# Mutations in a minibinder against a Toprim domain-containing protein

The target was a Toprim domain-containing protein from Candidatus Woesearchaeota.

Target sequence: MVAVEDKVFVEDALMRLRDSGMLVIVEGPKDEVALRALGIERVVHLRGNLVLFSEQVAAVADEVALLTDLDAEGKKLYGQLSQHLSRNGVRVDNKFRNVLFRHSTLRQIEGMVGYLGRNATD

Starting binder: SLEEELEKVLLEFFKVYGEKMKSASPEEKKRLLRLYGAFSRLKELFKKNPETREIILKFMREIVEAMAQ

The predicted pose of the binder on its target:
């Protein structure tokens, strides 16, 4: 069950992420399509091993938003990828991710389009 | 074909969108406009991304379902 104000917080944070122009990293192609549908223009999904991927990211960005899934497996990947990115001098912004934890029941990033499109419960 | 499926979801989207907009409150209009934007972006992605067209159609259908609620 999601309160009306929770969705407002999530949509506001999404707008800020979109307006930032920050590179967004997601786990897979479904997640990437979902975020592009929501207006995120700079989004890539994880490809290959984490070391090489992190080096490739560092070549094009100083700061990223990292949005792995919010379940246990996604949290583990977040930690691993965050560590590799930091070692390459890339700052990981977690503001939107924290809003999702605080104000949503969303666990799979690919589900965000439907989650935000449904009416809030009364 | 995927192009035939696209045509079907486009028609369904505009039917539902038109129905919902007729009596939409200001808050409902904002939601419908956001869904229209997402749907429009997916339509453009479908043109440019042949390898992900099935994924794109899945999300387009999800938008129609969410809009109809």
């Amino acid at each position: 069950m999601v309160a009306v104000e929770d969705k407002v917080f999530v949509e506001d944070a999404l707008m800020r992420l979109r307006d930032s122009g920050m590179l967004v990293i997601v786990e897979g192609p479904k997640d990437e399509v979902a975020l592009r549908a929501l207006g995120i223009e700079r989004v890539v999904h994880l490809r290959g091993n984490l070391v090489l991927f992190s080096e490739q990211v560092a070549a094009v960005a100083d700061e990223v938003a990292l949005l792995t899934d919010l379940d246990a497996e996604g949290k583990k990947l977040y930690g691993q990828l965050s560590q590799h990115l930091s070692r390459n001098g890339v700052r990981v912004d977690n503001k939107f991710r924290n809003v999702l934890f605080r104000h949503s029941t969303l666990r799979q990033i690919e589900g965000m389009v439907g989650y935000l499109g449904r009416n809030a419960t009364d | 074909s995927l192009e035939e499926e696209l045509e079907k979801v486009l028609l369904e989207f505009f039917k539902v969108y038109g129905e919902k907009m007729k009596s939409a409150s200001p808050e409902e209009k904002k939601r419908l406009l956001r869904l229209y934007g997402a749907f429009s972006r997916l339509k453009e992605l479908f043109k440019k991304n042949p390898e992900t067209r099935e994924i794109i159609l899945k999300f387009m259908r999800e938008i129609v379902e969410a809009m109809a609620q």

All structures and binding outcomes described here were computed rather than measured.

## A38→I

With A38→I in place, the binder was predicted to outbind the starting design. On binder helix 2, alanine had touched only target A37, whereas isoleucine also reached L38, probably filling this hydrophobic patch better. Binder R41 and T52 gained contacts with target L38 and V33 respectively, although the binder's Q69 backbone lost its hydrogen bond to target N119. This variant became the parent, the design on which further mutations were made.

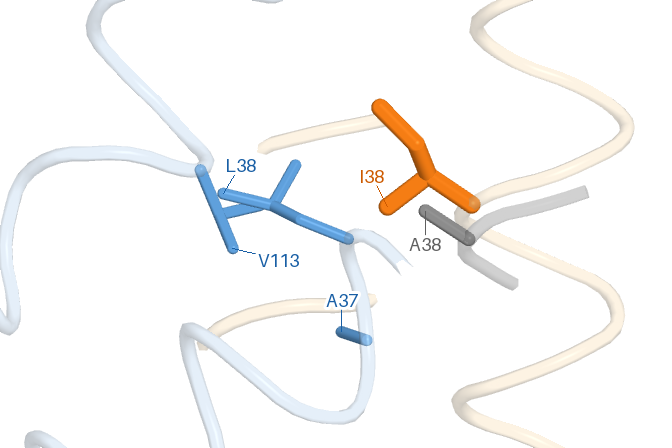
A38→I, with the old side chain gray, the new one orange, and target A37, L38 and V113 blue. These views use one predicted model apiece and draw its polar contacts as dashes; a bond that most other predictions lack is treated as absent in the text.

## R31→K/R41→Y/I55→V/I63→L

The binder bearing R31→K/R41→Y/I55→V/I63→L was predicted to engage the target far less tightly than the parent. Its two arginines had hydrogen-bonded to the target backbone at G117 and A37, and its helix 3 isoleucines had rested against target K30, V33 and V113. No reliable binding arrangement emerged, and no single mutation could be blamed.

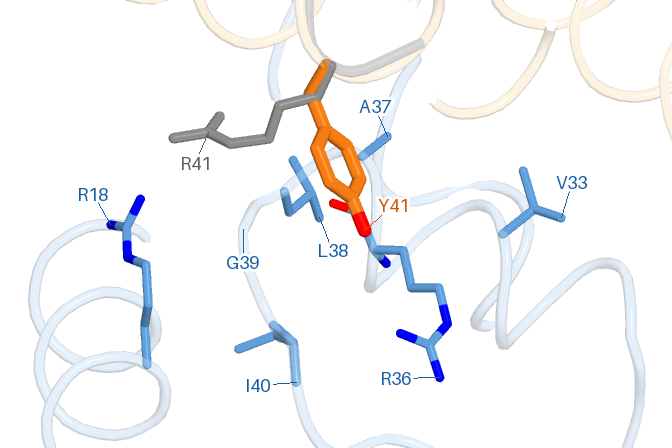
R41→Y, superimposed on the parent's pose, near target R36, A37, L38 and G39.

## T52→H

For the T52→H variant, the predicted strength of binding grew. In the binder loop before helix 3, threonine had met only target V33. Histidine kept that contact and added target P29, plausibly because its flat ring covered more nonpolar surface. The mutation joined A38→I in the parent.

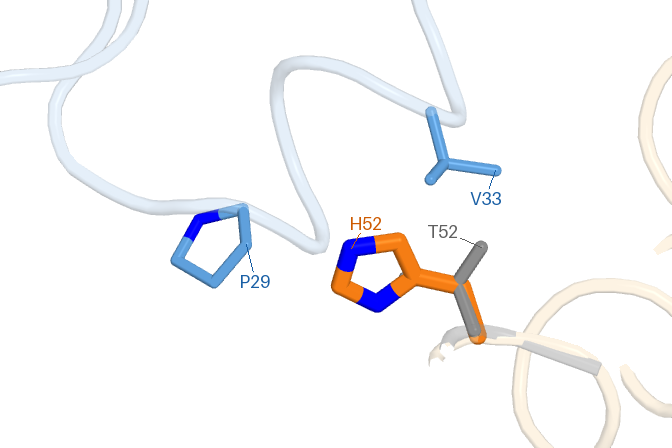
T52→H beside target P29 and V33.

## R31→L/I38→F/R41→Q/E62→K

After R31→L/I38→F/R41→Q/E62→K, the complex was expected to form far less readily. The mutations replaced the arginines bonded to target N119 and A37, put a bulky ring where isoleucine had fitted against target A37 and L38, and reversed a charge beside target G114. The binder could not be placed with confidence, leaving the cause unresolved.

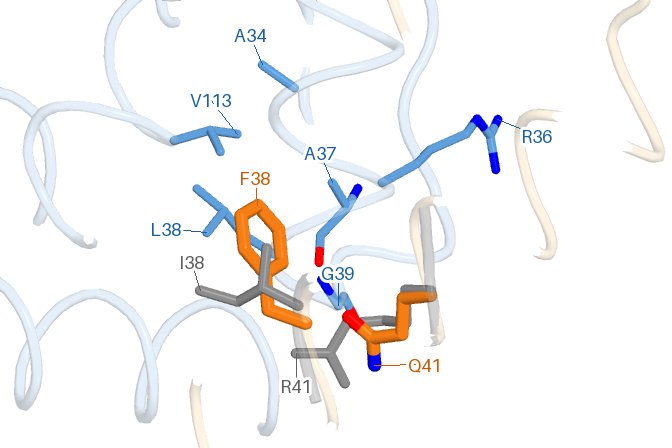
R41→Q and I38→F, superimposed on the parent's pose, near target A37, L38 and G39.

## L45→I/I55→V/I63→V/A66→I

The predicted change in binding for L45→I/I55→V/I63→V/A66→I was a large decrease. In the parent, these positions had met target R36 and A37, K30, V113, and G117 and R118, respectively. All remained hydrophobic, yet no dependable complex emerged, suggesting that size and branching mattered as well.

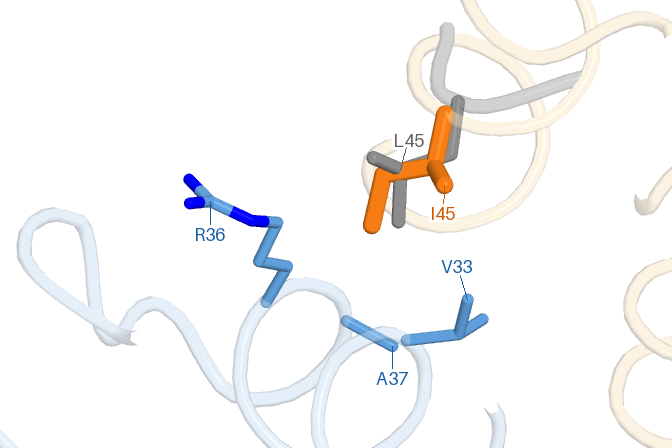
L45→I, superimposed on the parent's pose, near target V33, R36 and A37.

## R31→Q

With R31→Q in place, the binder was predicted to fall far short of the parent. The helix 2 arginine had lain against target N119 and hydrogen-bonded to it. Glutamine can also donate hydrogen bonds, so the loss may have reflected its shorter reach or missing charge, but the model was too uncertain to tell.

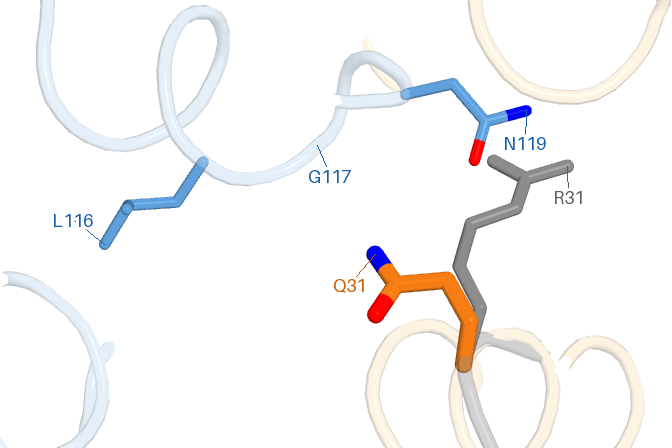
R31→Q, superimposed on the parent's pose, near target L116, G117 and N119.

## L45→V

The binder bearing L45→V was predicted to hold the target far less tightly than the parent. The helix 2 leucine had lain across target R36 and A37, and without it the binder found no convincing placement. Valine, shorter and branched next to the backbone, may have failed to span the gap or suited the helix less well.

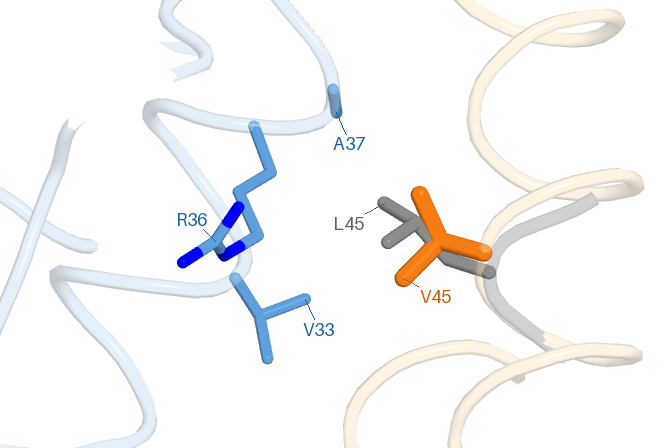
L45→V beside target V33, R36 and A37.

## N49→F

For the N49→F variant, the computed strength of binding shrank sharply. The loop asparagine had made no lasting contact, whereas phenylalanine reached target R36. However, binder R41, H52 and F59 lost touch with target G39, P29 and V113, respectively. The ring may have gained its contact by shifting the rest of the interface.

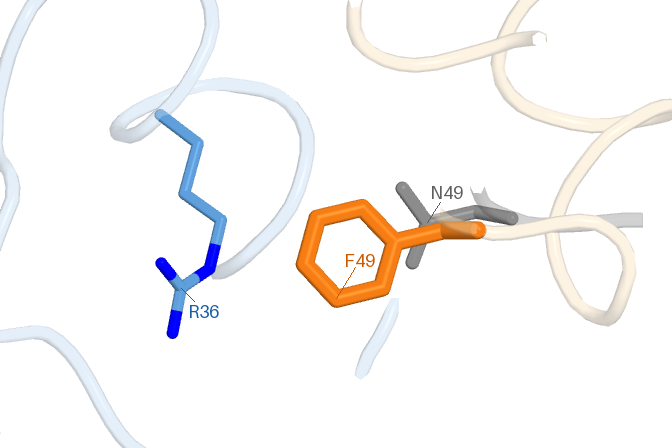
N49→F beside target R36.

## R41→N

After R41→N, the complex was expected to form about as readily as before. On helix 2, asparagine gave up target G39 but preserved both the packing against target A37 and the hydrogen bond to its backbone. That bond seemed to matter more than arginine's length or charge. The parent kept R41.

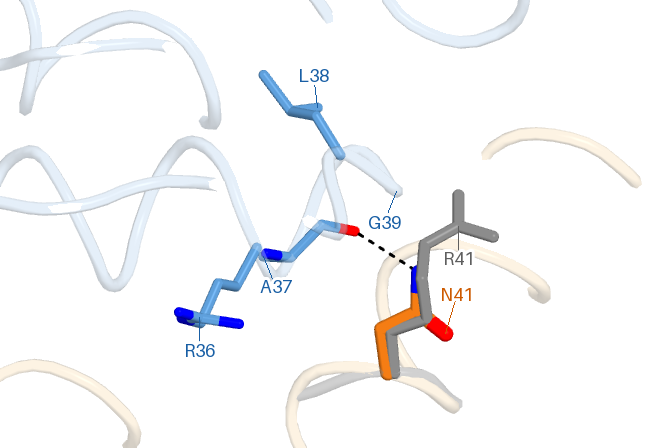
R41→N beside target R36, A37, L38 and G39.

## F59→Y

The predicted change in binding for F59→Y was negligible. The helix 3 ring stayed against target V33, A34 and E110, and tyrosine added hydrogen bonds to the target backbone at K30 and E110 while losing V113. The cost of burying a hydroxyl may have offset the new bonds. The parent was unchanged.

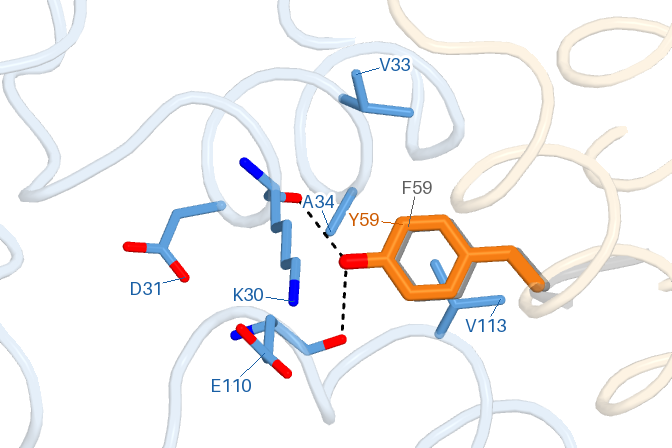
F59→Y among target K30, V33, A34, E110 and V113.

## E27→S/E28→K/K30→Q/F59→Y

With E27→S/E28→K/K30→Q/F59→Y in place, the binder was predicted to outbind the parent. The three helix 2 positions had made no persistent contacts. Now binder S27 and K28 grazed target D122 and binder R31 settled against it, while Q30 stayed clear. The tyrosine again bonded to the target backbone at K30 and E110.

Removing two glutamates probably made this end of the helix more hospitable to the target's acidic D122. Because F59→Y alone had been neutral, the helix 2 changes seemed to contribute, but none was isolated. All four mutations passed into the parent.

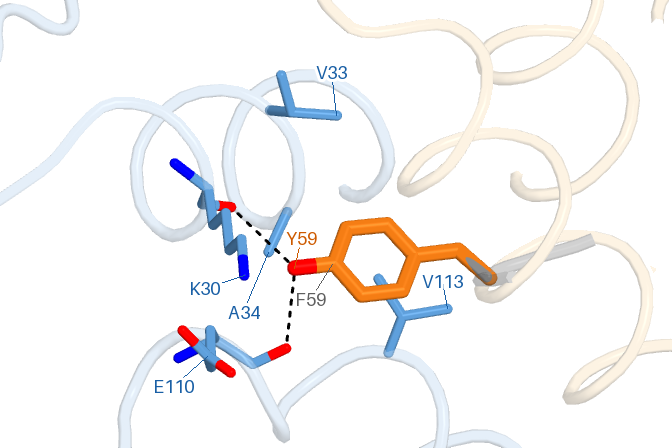
F59→Y beside target K30, V33, A34, E110 and V113.

## R41→N in the new parent

The binder bearing R41→N was predicted to engage the target about as tightly as the new parent. Asparagine again held the backbone hydrogen bond to target A37, which apparently sufficed, although it no longer reached target L38 or G39 and binder R31 lost its packing against target D122. The mutation was not kept.

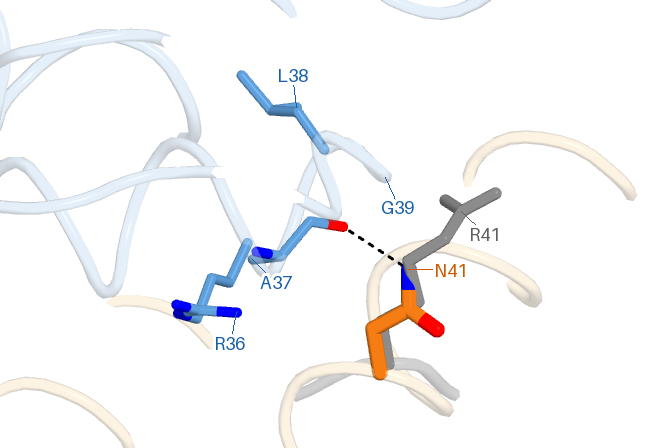
R41→N with target R36, A37, L38 and G39.

## R34→E/I38→V/I55→L/I63→K

For the R34→E/I38→V/I55→L/I63→K variant, predicted binding weakened greatly. Binder R34 had formed a salt bridge with target E11, which glutamate would be expected to repel. Lysine brought a charge to the position facing hydrophobic target V113, and the other mutations reshaped side chains facing target A37, L38 and K30. Without a trustworthy structure, these remained only possible causes.

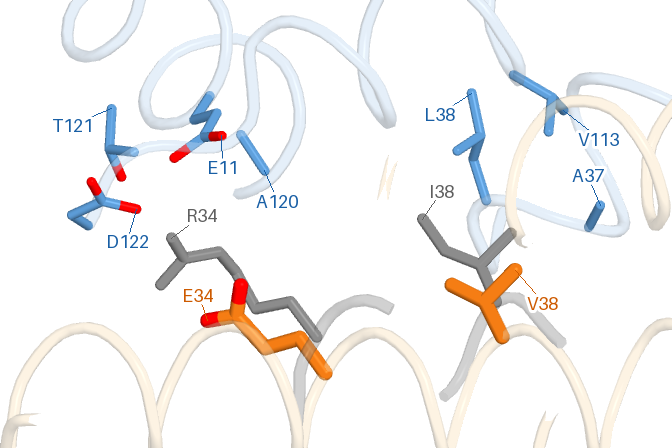
I38→V and R34→E, superimposed on the parent's pose, near target E11, A37, L38 and T121.

## R31→Q in the new parent

After R31→Q, the complex was expected to form less readily. In this parent the arginine had lain against target A120 and formed a salt bridge with D122. Glutamine made only a hydrogen bond to target N119. The penalty was milder than before, but both results suggested a preference for a long, positively charged side chain.

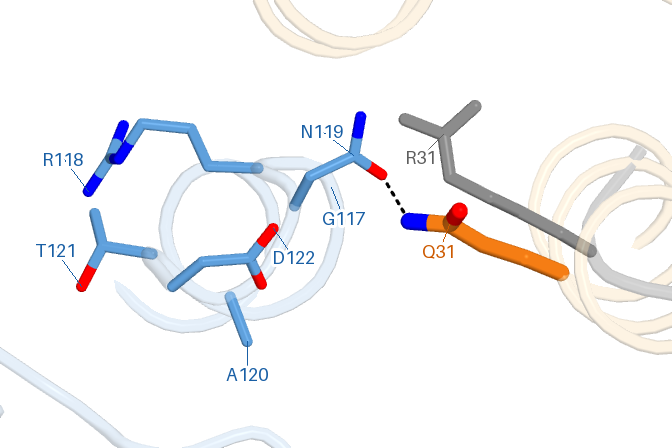
R31→Q near target N119, A120 and D122.

## R41→Y/H52→W/I55→E/Y59→V

The computed change in binding for R41→Y/H52→W/I55→E/Y59→V was a steep decrease. Valine lacked the ring that had covered target V33, A34 and V113, along with its hydrogen-bonding hydroxyl. Glutamate replaced a nonpolar contact with target K30, and bulky aromatics took the positions facing target A37 and P29. The modelled complex was too uncertain to separate these effects.

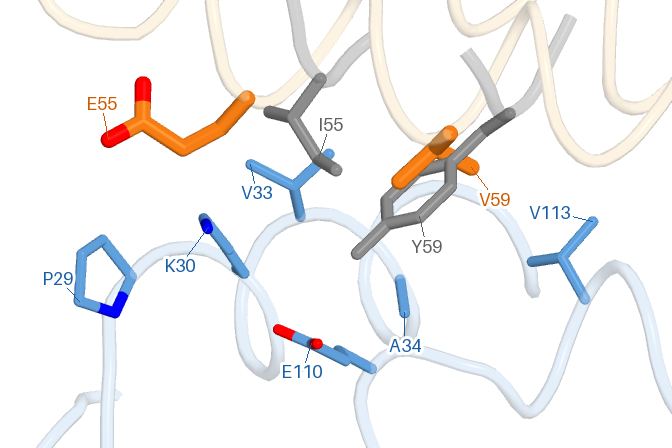
Y59→V and I55→E near target K30, V33, A34 and E110.

## L35→I/I38→M/I55→F/Y59→F

With L35→I/I38→M/I55→F/Y59→F in place, the binder was predicted to underperform the parent by a wide margin. Binder I35 met target G117 more fully, M38 added target V113, and F55 added target P29 and V33. Against this, the tyrosine's hydrogen bonds vanished, and binder R31 and E62 lost their packing against target D122 and G114. Since phenylalanine at 59 had earlier matched tyrosine, the contacts did not readily explain so large a loss.

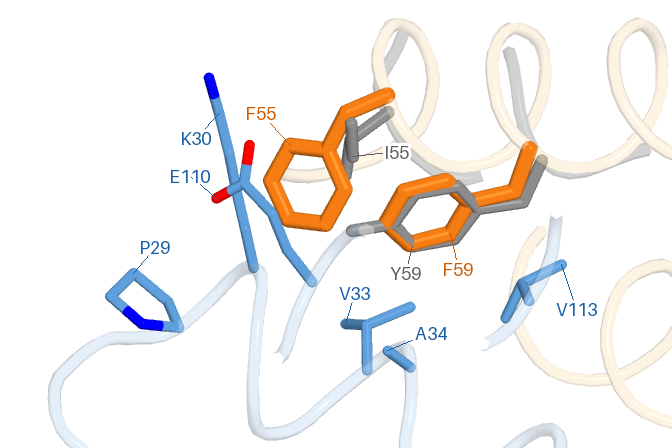
Y59→F and I55→F near target P29, K30, V33 and E110.

## L45→R/Y59→R/E62→I/A66→N

The binder bearing L45→R/Y59→R/E62→I/A66→N was predicted to engage the target far less tightly than the parent. Arginines replaced side chains that had covered target V33, A34, R36 and A37, perhaps burying charge or repelling R36. The other mutations altered helix 3 opposite target G114 and G117. No credible placement was found to test these explanations.

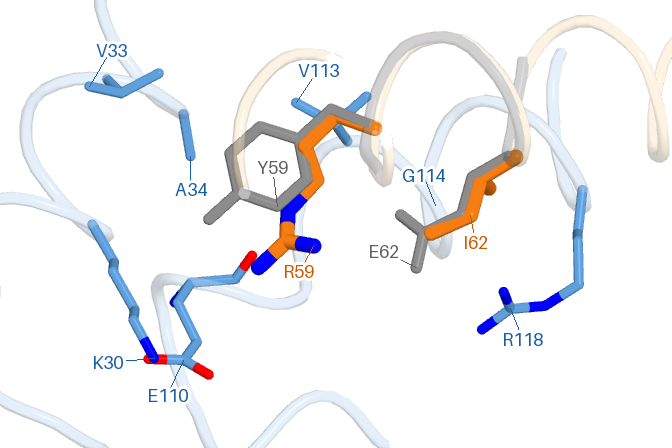
Y59→R and E62→I, superimposed on the parent's pose, near target V33, E110, V113 and G114.

## L45→V in the new parent

For the L45→V variant, the predicted strength of binding again shrank sharply. Removing the leucine that lay against target R36 and A37 once more left the binder without a well-defined position. The intervening mutations apparently could not compensate for the shorter side chain.

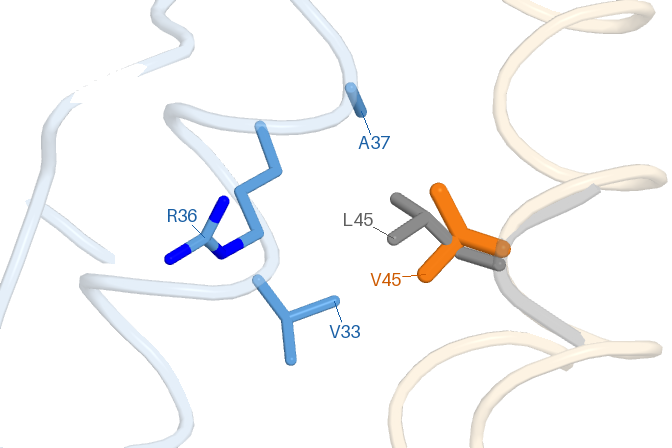
L45→V with target V33, R36 and A37.

## A66→L

After A66→L, the complex was expected to form about as readily as the parent's. Near the end of helix 3, leucine kept target G117 and added R118, while binder I55 and I56 gained target P29 and V33. Packing lost elsewhere, against target A37, G114 and D122, may have cancelled these gains. The parent kept alanine.

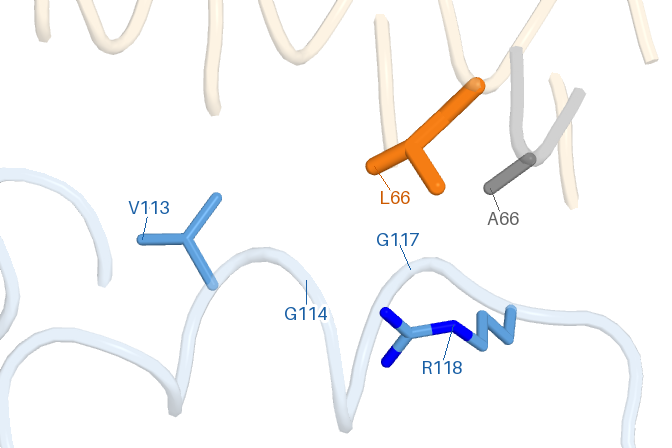
A66→L beside target V113, G114, G117 and R118.

## The final design

The best design carried E27→S/E28→K/K30→Q/A38→I/T52→H/F59→Y. Its interface was modelled with confidence, and it was predicted to bind far better than the starting design.

Final binder: SLEEELEKVLLEFFKVYGEKMKSASPSKKQRLLRLYGIFSRLKELFKKNPEHREIILKYMREIVEAMAQ

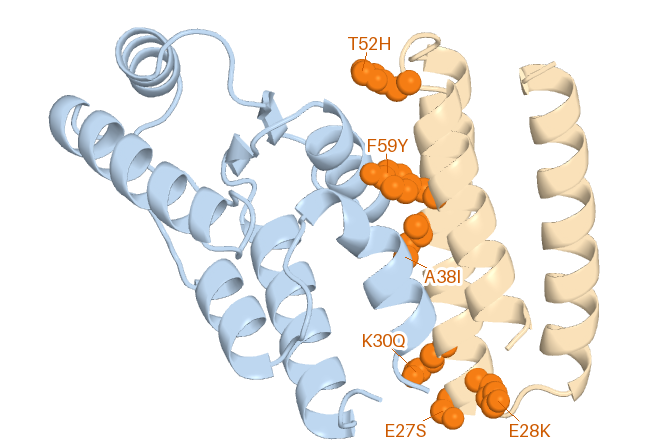
The final complex, with the target pale blue, the binder pale orange and the side chains that differ from the start as orange spheres.

## What the target wanted from a binder

The predictions favored a closely fitted hydrophobic face against the target helix spanning P29 to L38. Binder I38, L42 and L45 surrounded target A37, with isoleucine preferred to alanine at 38 and leucine strongly preferred to valine at 45. Histidine at 52 extended this face to target P29. On helix 3, I55 and I63 met target K30 and V113, though neither was varied alone. Position 59 accepted phenylalanine or tyrosine when changed alone, and 66 accepted alanine or leucine.

Around this face, the predictions favored arginine at binder 31, less acidic surroundings for target D122, and a hydrogen-bond donor at binder 41, either arginine or asparagine, for the target's A37 backbone. Binder R34 paired with target E11, although its contribution was never isolated.

The predictions disfavored glutamine at binder 31, valine at 45 and phenylalanine at 49, as well as every variant that replaced several established contact residues at once, even conservatively. Added bulk tended to help where it extended the existing fit and left the neighboring packing intact.